Q: The target is a thiol:disulfide interchange protein from Flavobacteriales.

Target sequence: MKKLILGVALCVATMGFSQKTMPSMKLKSLQGKTFSLTDGFNEKDRFYIFSFWATWCVPCIEELESFNELKEDWASKLNYQIVPVSIDDSRGARRIKPLVNGKGWEYDPILLDSNQALKRKLGIANPPYLVIVKNGEVIKTLSGMEPGGAERLLQELSEMK

Starting minibinder: DDEFLRQLYNYYSGLAQIYNDYFYYYYNNGDKALAEYYDRIYEIYFERLRIVRLLMRLRRKLKQQ

The two are predicted to dock like this:
Amino acid sequence: MKKLILGVALCVATMGFSQKTMPSMKLKSLQGKTFSLTDGFNEKDRFYIFSFWATWCVPCIEELESFNELKEDWASKLNYQIVPVSIDDSRGARRIKPLVNGKGWEYDPILLDSNQALKRKLGIANPPYLVIVKNGEVIKTLSGMEPGGAERLLQELSEMK
Amino acid sequence: DDEFLRQLYNYYSGLAQIYNDYFYYYYNNGDKALAEYYDRIYEIYFERLRIVRLLMRLRRKLKQQ
Repeated sequence: MKKLILGVALCVATMGFSQKTMPSMKLKSLQGKTFSLTDGFNEKDRFYIFSFWATWCVPCIEELESFNELKEDWASKLNYQIVPVSIDDSRGARRIKPLVNGKGWEYDPILLDSNQALKRKLGIANPPYLVIVKNGEVIKTLSGMEPGGAERLLQELSEMK
Repeated sequence: DDEFLRQLYNYYSGLAQIYNDYFYYYYNNGDKALAEYYDRIYEIYFERLRIVRLLMRLRRKLKQQ
């Protein structure tokens, strides 16, 4: 495989862009509300799991389905919220609502990064990608997960106290 | 067994992705009938993928008892 792992060099070059905090940006949700990435997700001691996805990304959809199925088991075990962030362009965005409704997902909000400005600012190359925030601080990032990885993540977060 | 389920998961994941790609190809080219056809095939394999994942989760729970 080509060593286009310039990500190590880019990570060094972007250490000043280290995602210690979420950017001061506003995004619209699927339902048309506007959310500040800082002020809208700042409940003390709550884990916010920002899940970058797209309707064309089957592994992303499967990951969100996994989180959806874990909701009932984990609602009392961990103070957390999954915040899906779609990177679909305007064409793909028309597919978000039908997909969400067809899967029966109740995620609220689902944020729209339709121009991919947030994705670029965070240095995210490809979905699936998770950014976990607690008390205004990015504490963990993940690029994809194996089957069962969603539950392992929730277990890991529950043990961080 | 766990290795069989993991292989089955990967197999259905690959098929779901292939047919989702076919859906988008025809959707973007304006062929709504073929797009709908491939969307239905994608949904079949996605549901199988979901079922395999749920079976893997159940087996994990039973082993922990």

A: Every structure and binding effect described here is a computed prediction, not a measurement.

Q: What does Tyr9Trp/Ala16Val do to the binder?

A: It is expected to hurt. Binder Tyr9 hydrogen-bonds to target Glu62 and rests against Pro147, while binder Ala16 just grazes target Val58. Both replacements are bulkier and may fit poorly, but the variant cannot be placed reliably on the target. The starting design remains the parent sequence.

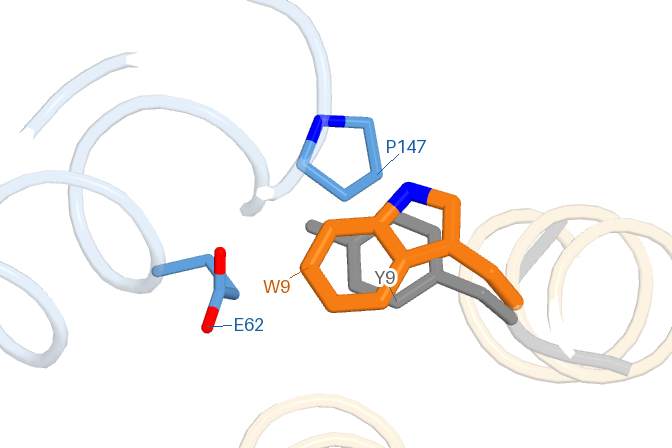
Tyr9Trp is overlaid on the parent pose, with the old side chain gray, the new one orange, and target Glu62 and Pro147 blue. The close-ups each come from a single predicted structure, whose polar contacts are dashed; the text follows the consensus of the predictions, so the two can differ.

Q: How about Gln17Met/Leu49Ser?

A: This is a predicted loss, so it is dropped. Binder Gln17 hydrogen-bonds to the target backbone at Trp56 and Val58, and binder Leu49 lies against target Glu62. Methionine cannot replace those bonds and serine offers less nonpolar surface, though without a dependable pose neither can be singled out.

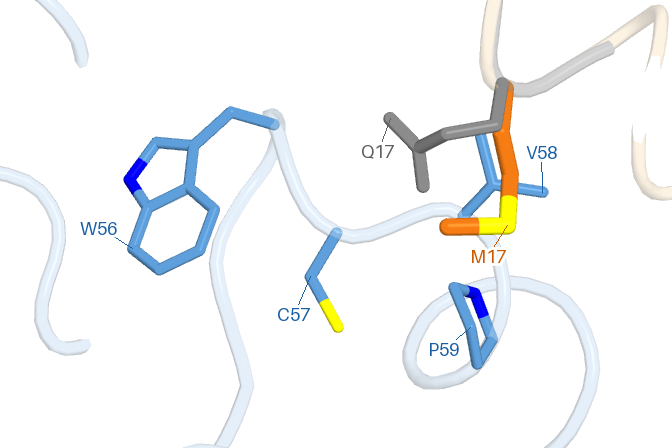
Gln17Met is superimposed on the parent pose beside target Trp56 through Pro59.

Q: And Tyr24Phe/Leu49Ile?

A: The pair is expected to enhance affinity and joins the parent sequence. Binder Phe24 gives up tyrosine's hydrogen bond to target Thr55 but still nestles against Thr55, Trp56 and Arg95, suggesting that the ring matters more than the hydroxyl. Binder Ile49 touches target Glu62 as leucine does. These contacts do not explain the gain.

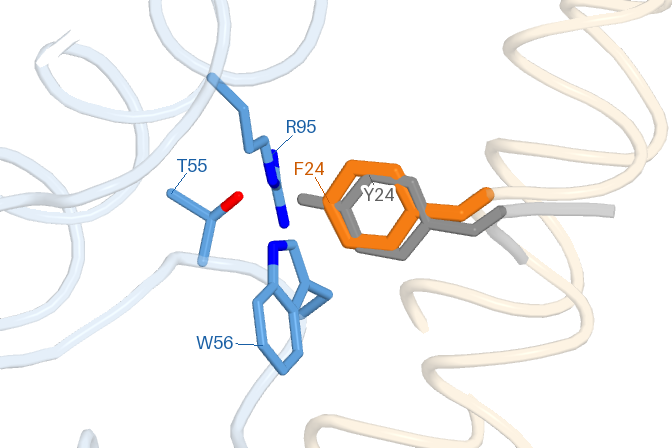
Tyr24Phe appears with target Thr55, Trp56 and Arg95.

Q: What comes of Ala16Leu/Gln17Arg?

A: A large predicted loss, and the parent sequence stays. Both binder positions face target Val58, alanine only lightly and glutamine with hydrogen bonds to the backbone there. Enlarging two neighbors at once may crowd this spot, but the variant's placement is uncertain.

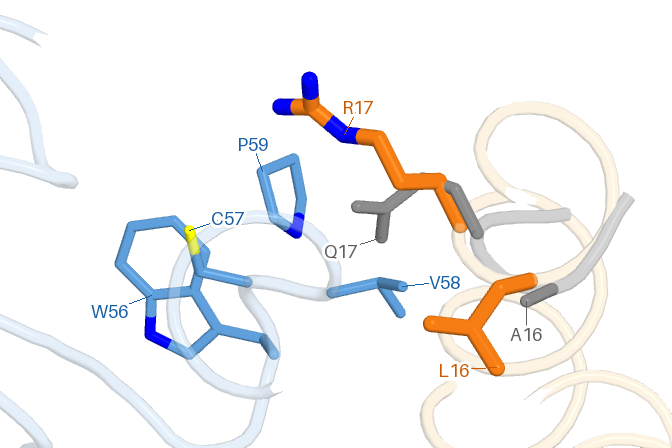
Ala16Leu/Gln17Arg is laid over the parent pose near target Trp56 through Pro59.

Q: How does Arg6His/Glu43Thr fare?

A: It is expected to reduce affinity sharply and is discarded. Binder Arg6 only brushes target Glu146, whereas binder Glu43 forms a salt bridge with target Lys103. No clear binding arrangement emerges, but short, neutral threonine cannot keep that charge pairing, which is a plausible cost.

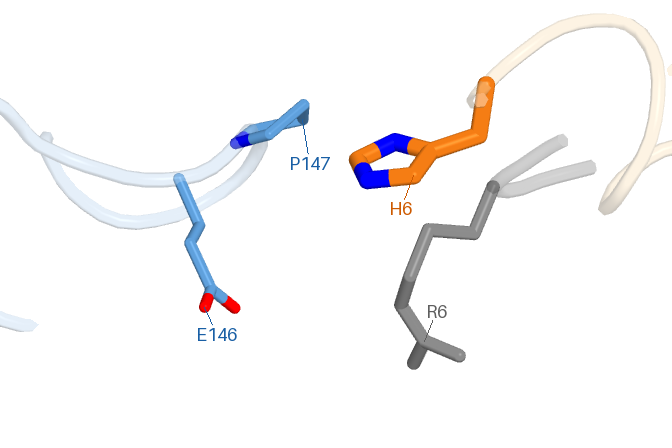
Arg6His is shown with target Glu146 and Pro147.

Q: What about Tyr42Trp/Glu43Leu?

A: This trial is expected to hurt badly, so neither edit is kept. Binder Tyr42 leans on target Val58, and tryptophan would need more room. Leucine removes the binder charge that pairs with target Lys103. Either could matter, as the new contacts are unresolved.

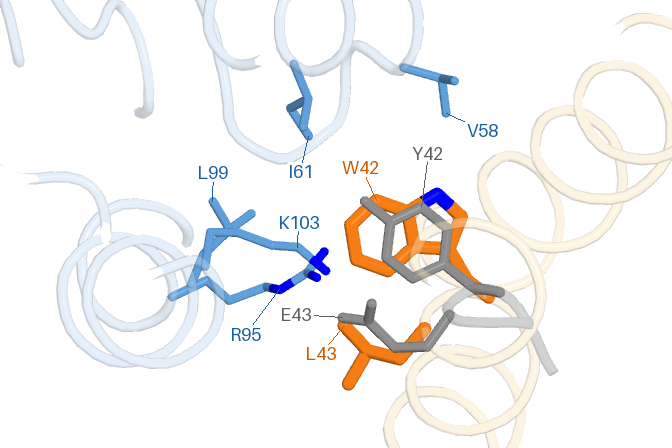
Tyr42Trp/Glu43Leu is drawn among target Val58, Ile61, Arg95, Leu99 and Lys103.

Q: What is the result for Glu43Ala/Arg53Trp?

A: The predicted loss is large, and the pair is rejected. Besides the bridge from binder Glu43 to target Lys103, it removes Arg53, which pairs with target Glu62 and Glu69 and hydrogen-bonds to Ser66. There is no trustworthy pose, but an uncharged ring seems a poor match for that acidic patch.

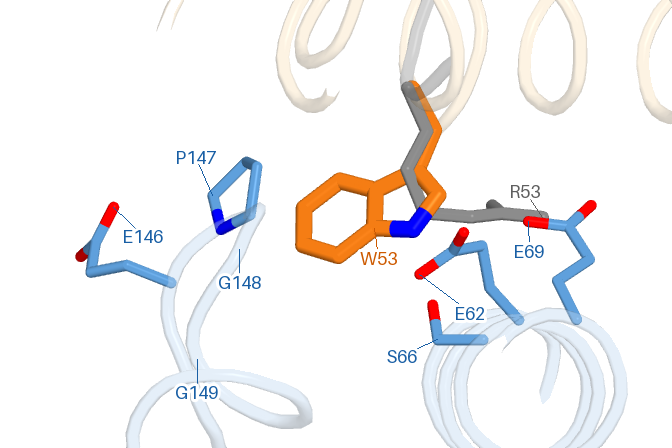
Arg53Trp is overlaid on the parent pose near target Glu62, Ser66, Glu69 and Pro147.

Q: And Tyr9Leu/Phe46Tyr?

A: Affinity is expected to fall steeply, leaving the parent sequence unchanged. Leucine lacks the ring and hydroxyl that binder Tyr9 presents to target Pro147 and Glu62. Binder Phe46 sits among target Ile61, Glu62, Glu65 and Lys103, where an added hydroxyl might not fit. The modelled complex is too uncertain to separate these possibilities.

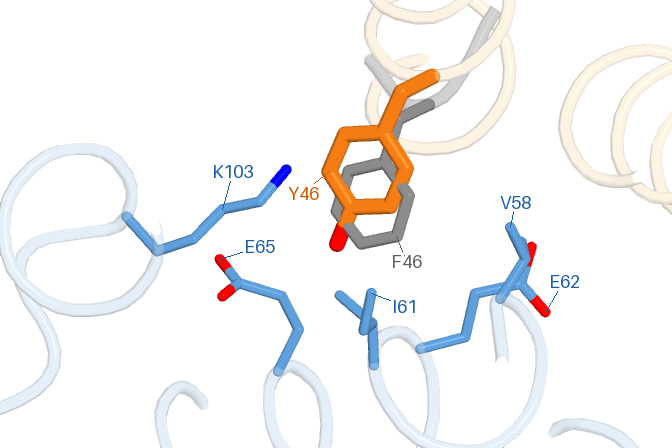
Phe46Tyr appears among target Val58, Ile61, Glu62, Glu65 and Lys103.

Q: What does Ser13Asp/Arg60Phe do?

A: It brings a large predicted loss and is set aside. Binder Ser13 skims target Val58, and binder Arg60 lies near the like-charged target Arg152. Removing that repulsion might seem useful, yet the variant has no well-defined position. Aspartate may be unwelcome near target Glu62, or phenylalanine may suit its charged surroundings poorly.

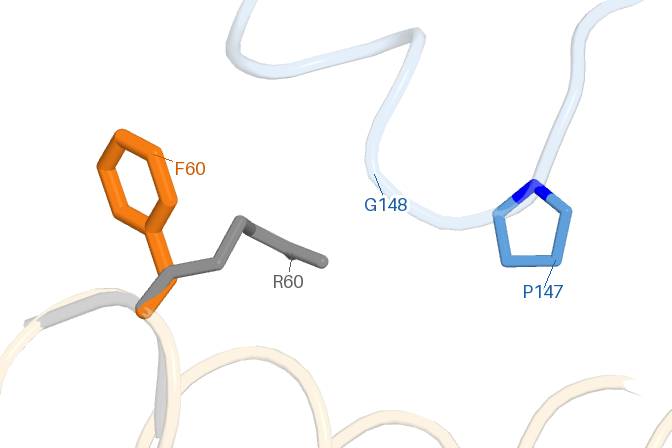
Arg60Phe is superimposed on the parent pose with target Pro147 and Gly148.

Q: How does Tyr42Glu/Ile49Leu turn out?

A: It is expected to help greatly, and the variant becomes the parent sequence. Binder position 42 trades its contact with target Val58 for a salt bridge to Arg95, while position 49 returns to leucine, still against target Glu62. Elsewhere, binder Ser13 gains a hydrogen bond to target Glu62, and binder Ala16 settles against target Val58. Binder Phe46 loses touch with target Glu62 and Glu65, and binder Arg50 loses a bridge to target Glu69. The new charge pair is a likely contributor, although this trial does not isolate it.

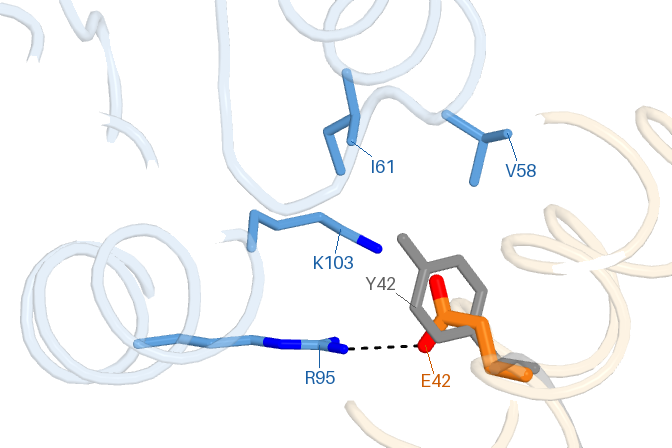
Tyr42Glu is shown with target Val58, Ile61, Arg95 and Lys103.

Q: What about Tyr9Lys/Gln17Glu?

A: These edits are expected to reduce affinity greatly and are not adopted. Lysine takes away the binder ring lying on target Glu62 and Pro147. Glutamate resembles binder Gln17 in shape but cannot donate a hydrogen bond to the target backbone around Trp56 and Val58. With no reliable pose, both explanations are tentative.

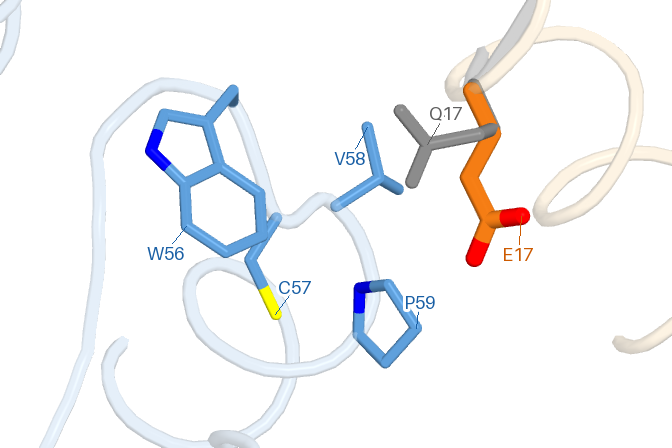
Gln17Glu is laid over the parent pose beside target Trp56 through Pro59.

Q: And Arg53Pro/Met56Trp?

A: The result is a heavy predicted loss, so the parent sequence stands. Binder Arg53 pairs with target Glu69, and binder Met56 touches target Pro147. Proline removes the charge and probably distorts the binder's second helix, while tryptophan adds bulk. Where the variant would sit is unclear.

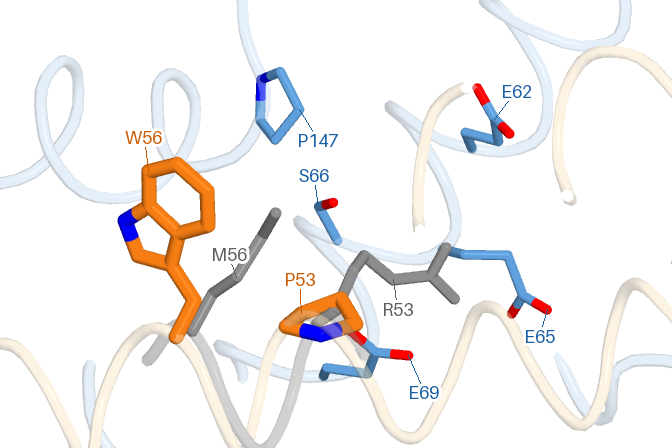
Arg53Pro/Met56Trp is overlaid on the parent pose with target Glu62, Glu65, Ser66, Glu69 and Pro147.

Q: What happens with Asn20Ser/Arg50Glu?

A: It is expected to hurt severely and is dropped. Binder Asn20 hydrogen-bonds to the backbone of target Thr55 and touches Val58, a reach serine may lack. Binder Arg50 lies near target Lys103 but pairs with Glu65, so reversing its charge could ease one repulsion while creating another. The new contacts cannot be assigned.

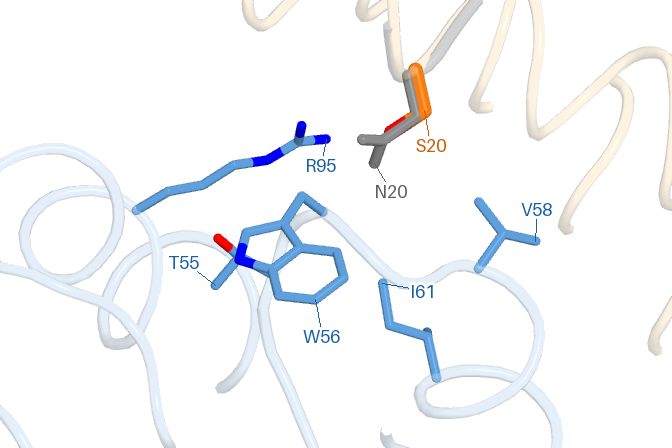
Asn20Ser is superimposed on the parent pose near target Thr55, Trp56 and Val58.

Q: How about Ser13Tyr/Arg60Pro?

A: A large predicted loss rules this pair out. Binder Ser13 hydrogen-bonds to target Glu62 in a space that may be too tight for tyrosine. Binder Arg60 now pairs with target Glu151, and proline would erase that bridge and could disrupt the helix. No convincing pose is available to check either idea.

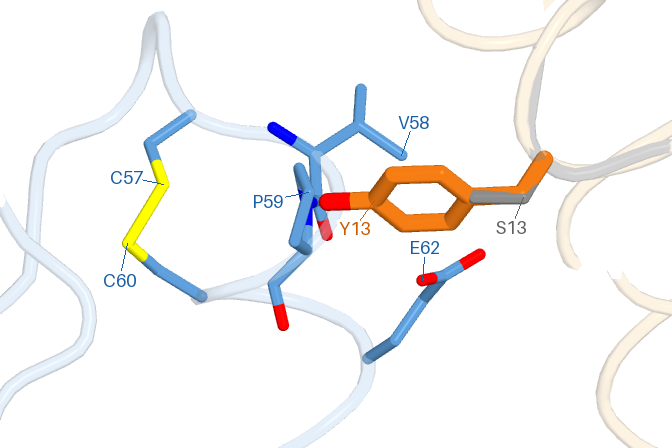
Ser13Tyr is laid over the parent pose by target Cys57 through Cys60 and Glu62.

Q: What does Gln17Arg/Phe23Tyr do?

A: Predicted affinity is about the same, and the parent sequence is retained. Binder Arg17 loses glutamine's backbone hydrogen bonds but lies along target Val58 and Pro59, while binder Ala16 loses its contact with that valine. Binder Tyr23 rests on target Arg95 as phenylalanine does. New packing may offset the lost bonds. This suggests that arginine alone does not explain the Ala16Leu/Gln17Arg result, though the parent sequence differs.

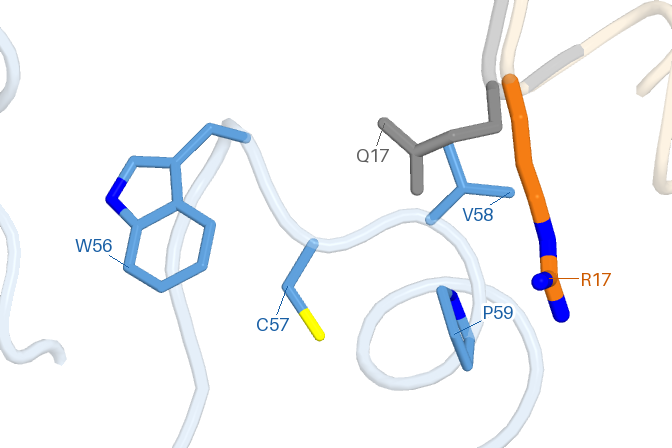
Gln17Arg appears beside target Trp56 through Pro59.

Q: And Asn10Phe/Ala33Glu?

A: This is a predicted gain, and both edits are carried forward. Binder Asn10 has no lasting target contact, whereas Phe10 lies against target Pro147, and aromatic rings pair well with proline. Binder Arg6 and Arg53 gain salt bridges to target Glu146 and Glu62, respectively, while binder Ser13 loses its hydrogen bond. Binder position 33 makes no consistent target contact before or after, so Phe10 is the likelier cause, though Glu33 could act indirectly.

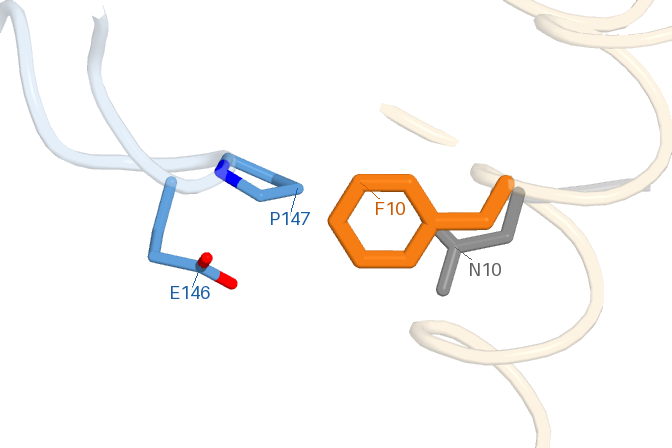
Asn10Phe is drawn with target Glu146 and Pro147.

Q: What comes of Tyr9Met/Asp39Trp?

A: It is expected to reduce affinity and is not kept. Binder Met9 preserves tyrosine's contact with target Pro147 but not with Glu62. Binder Trp39 touches target Leu99 at the cost of aspartate's salt bridge to Arg95. The contacts from binder Arg6 to target Glu146 and from binder Met56 to target Pro147 also vanish. The new nonpolar contact apparently fails to repay these losses.

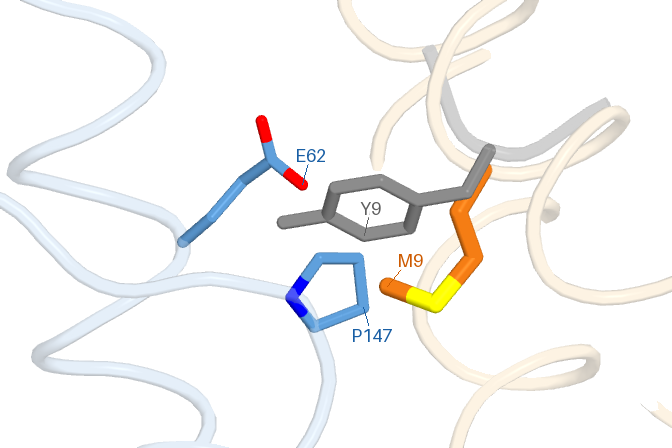
Tyr9Met is shown with target Glu62 and Pro147.

Q: Which design is best overall?

A: The one carrying Asn10Phe/Tyr24Phe/Ala33Glu/Tyr42Glu. It shows a large predicted gain over the start, and its interface is modelled with confidence.

Final sequence: DDEFLRQLYFYYSGLAQIYNDYFFYYYNNGDKELAEYYDRIEEIYFERLRIVRLLMRLRRKLKQQ

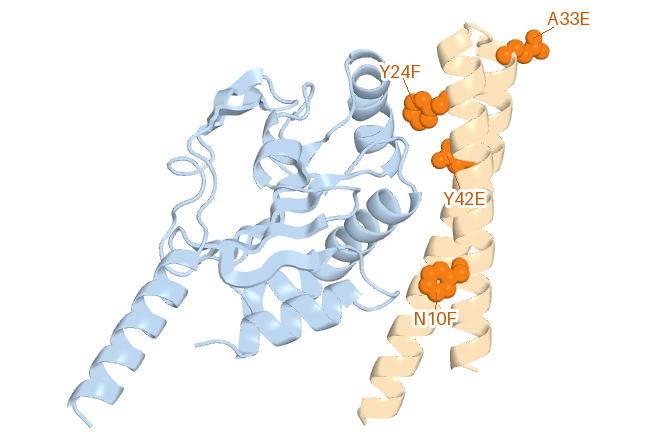
The whole final complex has the target in pale blue and the binder in pale orange, with side chains that differ from the start as orange spheres.

Q: What does this target want from a binder?

A: On the binder's first helix, the predictions favor aromatic rings at positions 9 and 10 against target Pro147, and at 23 and 24 against target Arg95, with the last also meeting Thr55 and Trp56. Between them, the binder's small Ala16 and the amides of Gln17 and Asn20 gather around target Val58. The amides bond to the target backbone, although Arg17 appears tolerated alongside Tyr23.

On the second helix, they favor nonpolar Phe46 and Leu49 near target Glu62, flanked by complementary charges. Binder Asp39 and Glu43 meet target Arg95 and Lys103. Binder Glu42 also pairs with that arginine when introduced, though the bridge is not evident in the final complex. Binder Arg53, Arg57, Arg60 and Lys61 face target Glu62, Glu69, Asp73 and Glu151, while Arg6 on the first helix reaches target Glu146.

The predictions disfavor replacing binder Tyr9, stripping these charges, putting proline in the second helix, and adding bulk at positions 13 or 16. Because every trial pairs its edits, each preference for a single position remains an inference.